# Mutations in a minibinder against the nucleoside triphosphatase NudI

The binder covers a surface of Bacillota NudI where strands, loops and part of a helix meet, mixing hydrophobic side chains with charged groups and exposed backbone. The 63-residue minibinder approaches it mainly through two helices. All structures and binding effects described here are computational predictions, not measurements.

Target sequence: MSKAQFYYKNKNAPKPNKPNSIGIAAIIKFNDKVLLEKRVDSDRWSLIGGGLEVIESLEEGIVREIKEETGLNINDDHLKFWKIYSDPSRIASFPDGNILRLITAVYIVKLNKAHKLLCSEESEELRYFNLNELKYLNIAETHKHIIEDYINEGN

Starting binder: MSDKEKKKELAILLGLFVIQRTGDAELVQKVFEKNFPKLKDYRLVPTKGEGEYDYTVELVKVN

Structure prediction before any mutation:
Amino acid sequence: MSKAQFYYKNKNAPKPNKPNSIGIAAIIKFNDKVLLEKRVDSDRWSLIGGGLEVIESLEEGIVREIKEETGLNINDDHLKFWKIYSDPSRIASFPDGNILRLITAVYIVKLNKAHKLLCSEESEELRYFNLNELKYLNIAETHKHIIEDYINEGN
Amino acid sequence: MSDKEKKKELAILLGLFVIQRTGDAELVQKVFEKNFPKLKDYRLVPTKGEGEYDYTVELVKVN
């Protein structure tokens, strides 16, 4: 019913009414598959991640979000900063009326063994996908173009 | 844009994120240093404008 909505290069996107948000997201890989979560608040598949807290480093933030959303404990040795997505057309609209431009720092996390995953209350499901499956998923628009770039760059 | 230039852009945006929420320039610098140790020759300098969230942030080299 009332769900979060995401926009990228969309002429019909609402105008931001709050300060920009910094987001952190992880492309988490295992055996050439990418981990996604199906979000309850949007009914969309998304990269693992969320909003940065004011006093966190970006790396502290992504480690925290990965732990909260999946139960995985990772460290700096597994994190690689990949890209920043700062296009001003990246917008989120939330049921509370907040409309924000989203700036997202994206990390790559490579896992070398299987791990038990623990789904948070914010997530309906966690699942690994082959890259060729991603085109059939209903992915949040502000993450969809990130994932497309990842695939197109030979990953 | 080079990796260094991308990190400078992110640093400015991060500084803006912090100053708009806290008004605390000292915290801006602490968060900057935590996130960007390879930019240690720089400081983030926020400047307050007229409106509640009206800040600019400059990345200034310190010699």

Each mutant is compared with its parent, the best design so far. Residues belong to the binder unless assigned to the target.

## Leucine 10 to alanine, valine 18 to isoleucine

This mutant is far inferior by the score. In the parent's first helix, Leu10 rests against target Leu58 and Ile84, and Val18 against target Val54. Alanine may leave a hydrophobic gap, but the mutant cannot be placed reliably, and neither mutation can be blamed alone.

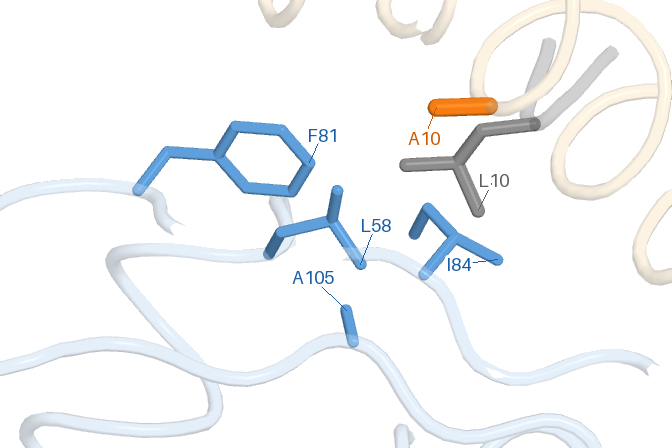
Leucine 10 to alanine (old side chain gray, new orange), with target Leu58, Phe81, Ile84 and Ala105 in blue. Here and below, any dashes link polar atoms that lie close in one sampled model; the discussion ignores those that don't recur across predictions.

## Lysine 6 to asparagine, leucine 13 to tyrosine

The pair is superior by the score and is carried forward. Lys6 has no stable partner, whereas Asn6 meets target Phe81 and Ile84. Further along the first helix, Tyr13 keeps leucine's contact with target Ile103, reaches target Ser86 and hydrogen-bonds to target Arg101. A ring tipped with a hydroxyl plausibly suits this partly polar patch, although both mutations may contribute.

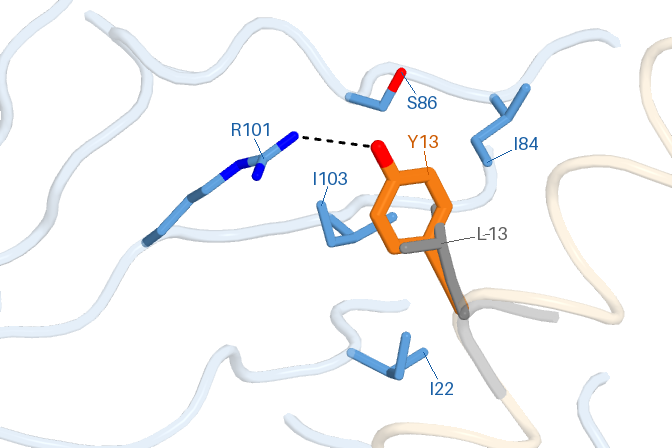
Leucine 13 to tyrosine, with target Ser86, Arg101 and Ile103.

## Serine 2 to threonine, aspartate 3 to glutamate, lysine 61 to arginine

Superior by the score, this mutant becomes the parent. Asp3 only grazes target Phe81, while Glu3, one methylene longer, lies against it. Positions 2 and 61 have no lasting target contact before or after. Elsewhere, Asn6 gains a hydrogen bond to the backbone of target Ile84, and Leu27 leaves target Ile55. The start of the first helix may be better seated.

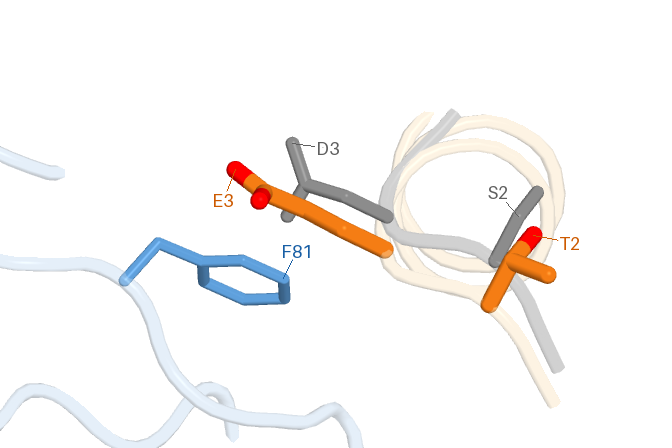
Aspartate 3 to glutamate and serine 2 to threonine, with target Phe81.

## Glutamate 9 to methionine, tyrosine 13 to leucine

By the score, the result is far inferior. Methionine cannot reproduce the hydrogen bond from Glu9 to target Ser86, and Leu13 retains target Ile103 but loses the bond to target Arg101. Asn6 also loses its backbone bond. Purely hydrophobic side chains seem a poor match for this polar cluster.

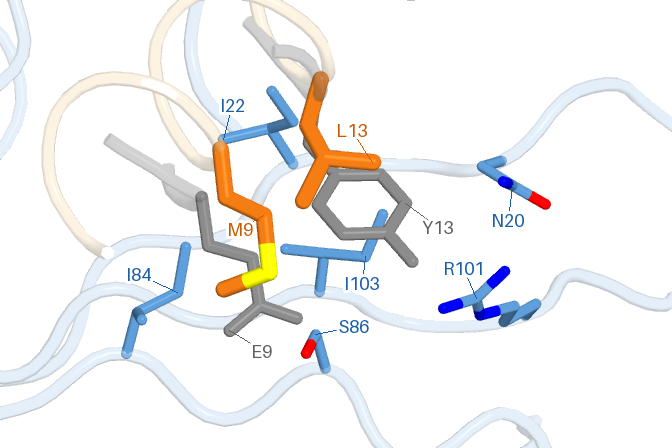
Tyrosine 13 to leucine and glutamate 9 to methionine, with target Ser86, Arg101 and Ile103.

## Glutamate 9 to arginine, lysine 34 to phenylalanine

These mutations leave the design far inferior by the score. Arg9 still hydrogen-bonds to target Ser86 but no longer lies against target Ile84. On the second helix, Phe34 touches target Ser57 and Glu60 without lysine's salt bridge to the latter. Losing that charge pair, along with the Asn6 backbone bond, may explain the decline.

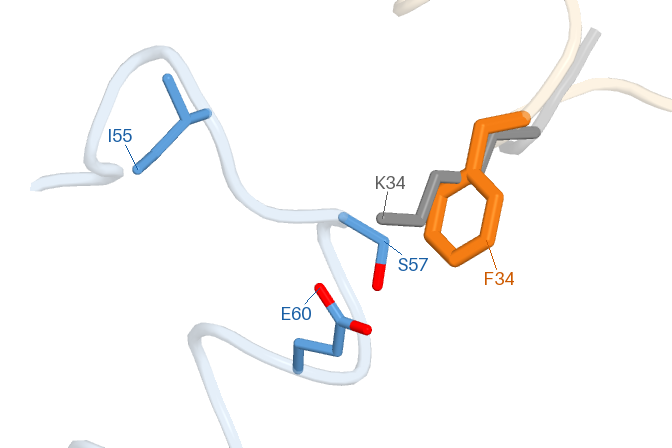
Lysine 34 to phenylalanine, with target Ser57 and Glu60.

## Asparagine 35 to aspartate, tyrosine 53 to isoleucine

The mutant is about level with the parent by the score and is not kept. Aspartate, similar in shape to asparagine, preserves the contacts with target Ser57 and Leu58, including the hydrogen bond to the latter's backbone. In a binder loop, Ile53 meets target Pro19 as tyrosine does. Both replacements appear to do the same work as the originals.

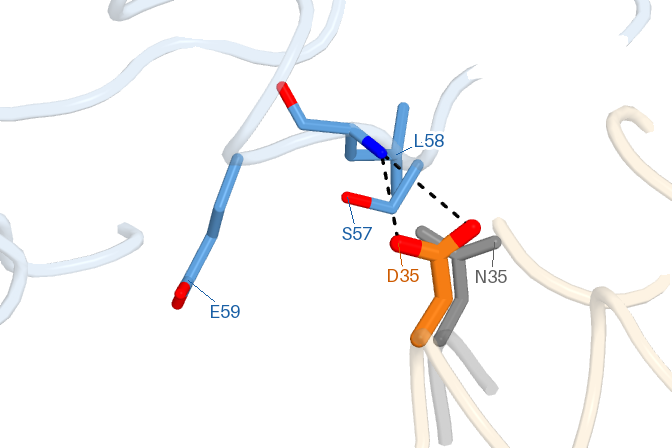
Asparagine 35 to aspartate, with target Ser57 and Leu58.

## Asparagine 6 to lysine, tyrosine 13 to leucine

Restoring these two starting residues gives a design far inferior by the score. Lys6 finds no steady partner, Leu13 keeps only target Ile103, and Glu3 and Lys7 both leave target Phe81. New contacts from Val18, Gln20 and Lys34 apparently cannot compensate.

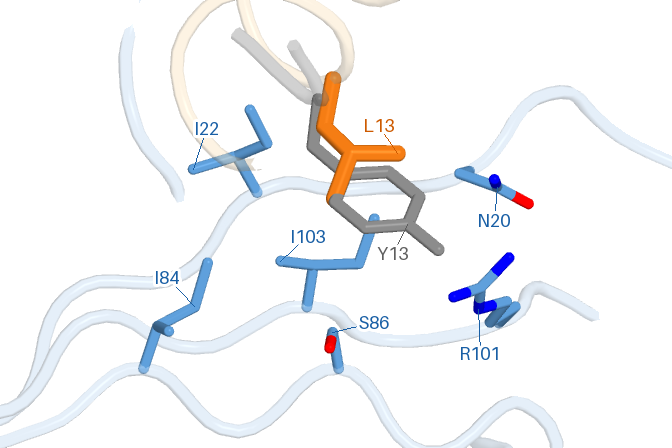
Tyrosine 13 to leucine, with target Arg101 and Ile103.

## Lysine 7 to methionine, asparagine 35 to tryptophan

This combination is far inferior by the score. In the parent, Lys7 lies against target Phe81 and Asn35 bonds to the backbone of target Leu58. Tryptophan may be too bulky for so close an approach, but there is no dependable model of the mutant complex to confirm this.

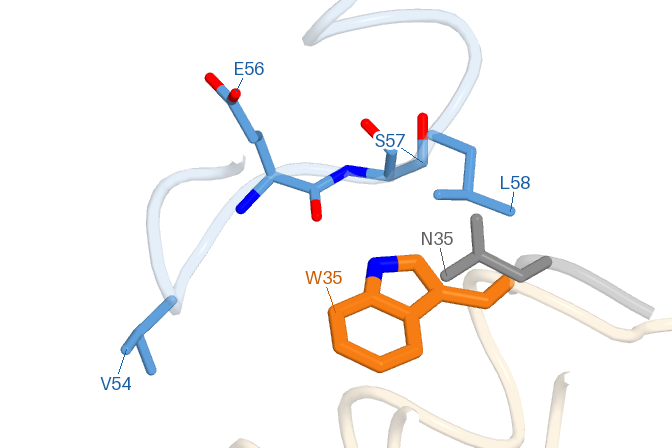
Asparagine 35 to tryptophan, with target Ser57 and Leu58.

## Isoleucine 19 to valine, proline 46 to valine

With both valines the design is superior by the score, and they pass into the parent. Neither position holds a target contact before or after, although Asn6 now reaches target Lys83 and Leu14 meets target Leu58. The benefit is presumably indirect. Position 46 lies in a strand, where valine generally fits better than proline, but its effect is not isolated.

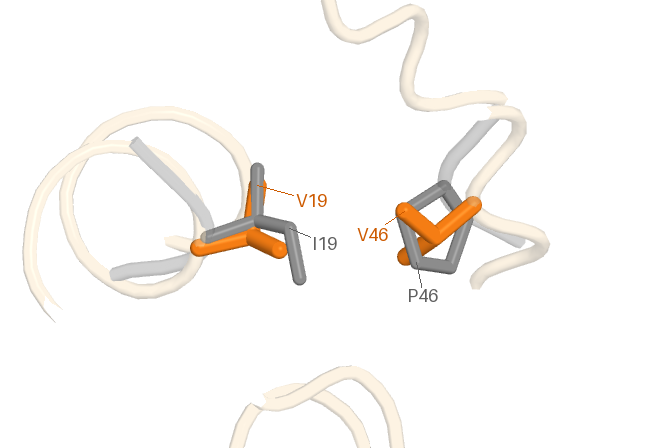
Isoleucine 19 to valine and proline 46 to valine, with no target residue near enough to draw.

## Leucine 14 to tyrosine, phenylalanine 17 to tyrosine, lysine 34 to arginine

The triple mutant proves far inferior by the score, which its contacts do not readily explain. Tyr14, Tyr17 and Arg34 add hydrogen bonds to the target backbone at Glu56, Leu52 and Ile55 respectively, and the salt bridge survives. Possibly it is costly to bury hydroxyls where Leu14 and Phe17 cover the target's hydrophobic Leu58, Ile22, Leu52 and Val54.

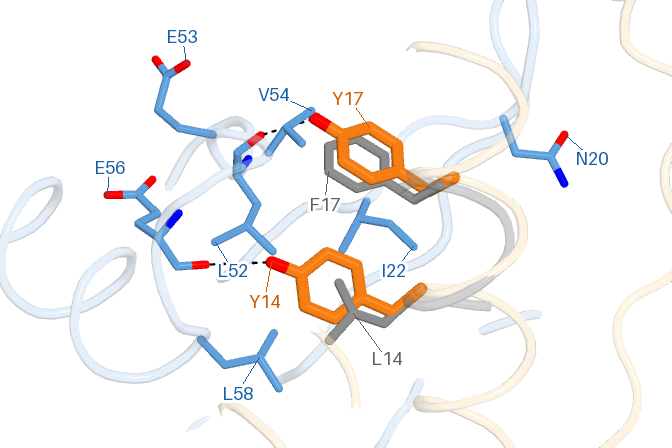
Phenylalanine 17 to tyrosine and leucine 14 to tyrosine, with target Leu52, Val54 and Leu58.

## Asparagine 6 to lysine, arginine 21 to tyrosine

Against the parent, this pair is far inferior by the score. Both positions change hydrogen-bond partners on the target backbone: position 6 from Ile84 to Trp82, and position 21 from Asn20 to Pro19. Tyr21 also lacks arginine's contact with target Val54. Where a bond forms may matter more than simply having one.

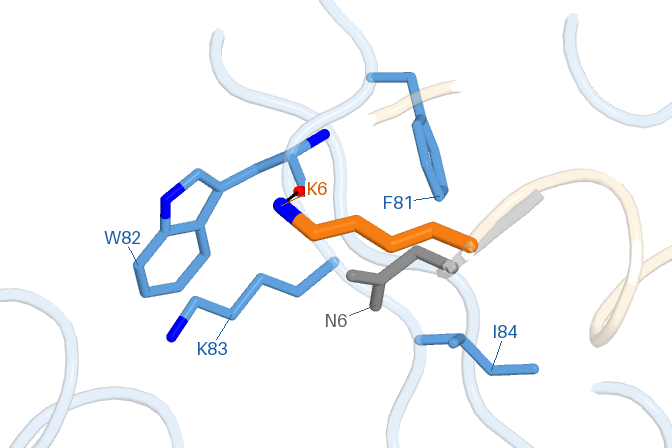
Asparagine 6 to lysine, with target Phe81, Trp82, Lys83 and Ile84.

## Asparagine 6 to lysine, tyrosine 13 to phenylalanine, valine 46 to proline

The design is far inferior by the score, and its position on the target is uncertain. It gives up the amide that bonds to target Ile84 and the hydroxyl suited to target Arg101, while returning proline to a strand. Any of these could contribute.

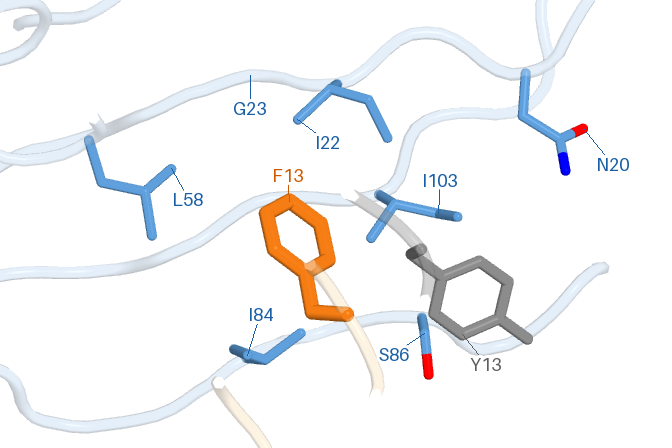
Tyrosine 13 to phenylalanine, with target Ile84, Ser86 and Ile103.

## Asparagine 6 to tyrosine, lysine 7 to arginine, arginine 21 to methionine

By the score, this mutant is far inferior. All three positions keep their packing partners, but Tyr6 and Met21 lack the hydrogen bonds to the target backbone at Ile84 and Asn20. This suggests that packing alone is insufficient toward the ends of the first helix.

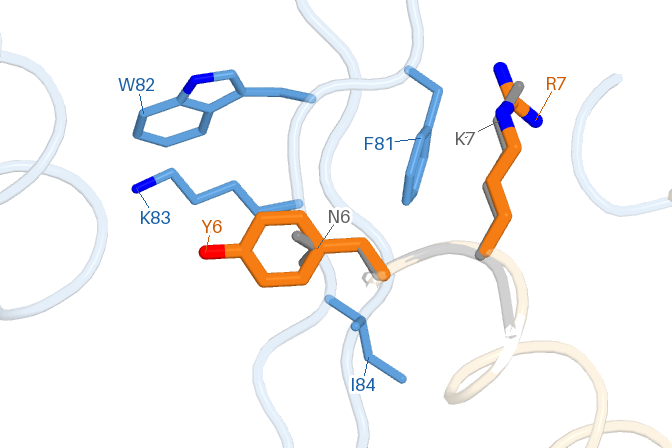
Asparagine 6 to tyrosine and lysine 7 to arginine, with target Phe81 and Ile84.

## Glutamate 9 to aspartate, tyrosine 13 to glutamate, lysine 34 to threonine

Together these yield a design far inferior by the score. Glu13 forms a salt bridge with target Arg101, but Asp9 loses the bond to target Ser86, and Thr34 loses target Glu60 and only brushes target Ser57. The shorter side chains probably cannot span the interface.

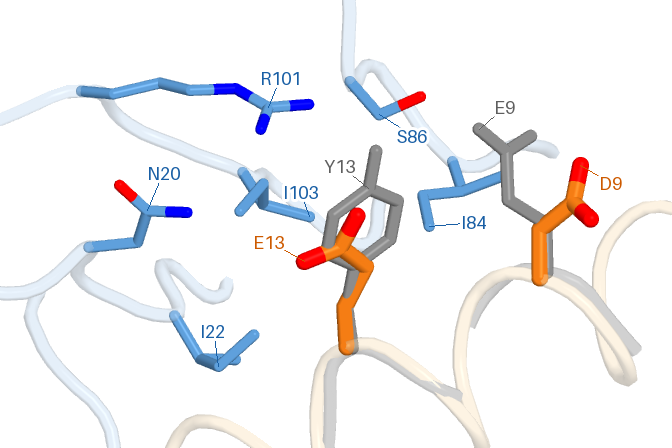
Tyrosine 13 to glutamate and glutamate 9 to aspartate, with target Ser86 and Arg101.

## Asparagine 6 to phenylalanine, lysine 34 to tyrosine

The aromatic pair is inferior by the score. Phe6 stays against target Phe81 and Lys83 but loses target Ile84, while Tyr34 replaces the salt bridge to target Glu60 with a hydrogen bond. That remaining polar link may soften the loss.

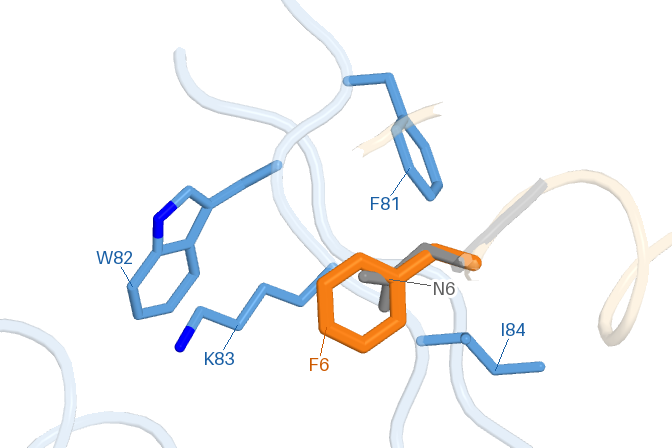
Asparagine 6 to phenylalanine, with target Phe81, Lys83 and Ile84.

## Leucine 10 to arginine, arginine 21 to glutamate

This mutant is far inferior by the score, and no trustworthy complex emerges. The parent's Leu10 nestles among target Leu58, Phe81, Ile84 and Ala105, where arginine would probably bury a charge. Glutamate, unlike Arg21, cannot normally donate a hydrogen bond to the target backbone.

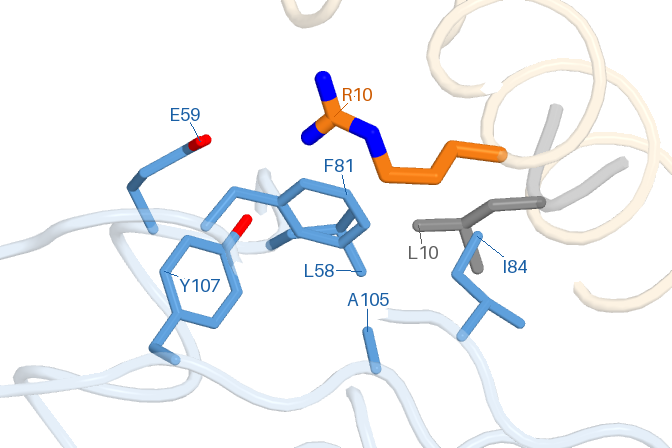
Leucine 10 to arginine, with target Leu58, Phe81, Ile84 and Ala105.

## The resulting design and what the target favors

The best design is far superior to the start by the score, and its interface is predicted with confidence. It carries Thr2, Glu3, Asn6, Tyr13, Val19, Val46 and Arg61.

Final binder: MTEKENKKELAIYLGLFVVQRTGDAELVQKVFEKNFPKLKDYRLVVTKGEGEYDYTVELVRVN

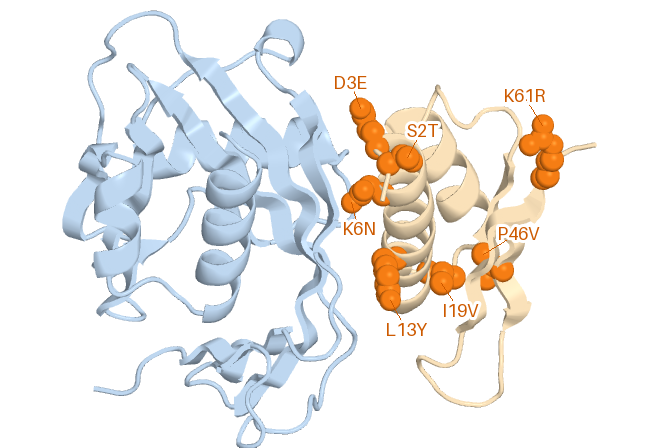
The final complex, with the target pale blue, the binder pale orange and side chains that differ from the start as orange spheres.

Because mutations come in groups, preferences at single positions remain inferences. The predictions favor a hydrophobic center on the first helix, with Leu10, Leu14 and Phe17 covering the target's Ile22, Leu52, Val54, Leu58 and Ile84. Around it they favor polar groups of the right reach: Asn6 and Arg21 for target backbone, Glu9 for target Ser86, and Tyr13 for both target Ile103 and Arg101. Glu3 and Lys7 lie against target Phe81. On the second helix, they favor Lys34 opposite target Glu60 and a small hydrogen-bonding residue, asparagine or aspartate, at 35.

The predictions disfavor designs that shrink or charge position 10, add hydroxyls at 14 and 17, put bulky residues at 6 or 35, or replace Glu9, Tyr13, Arg21 or Lys34, even when new hydrogen bonds result.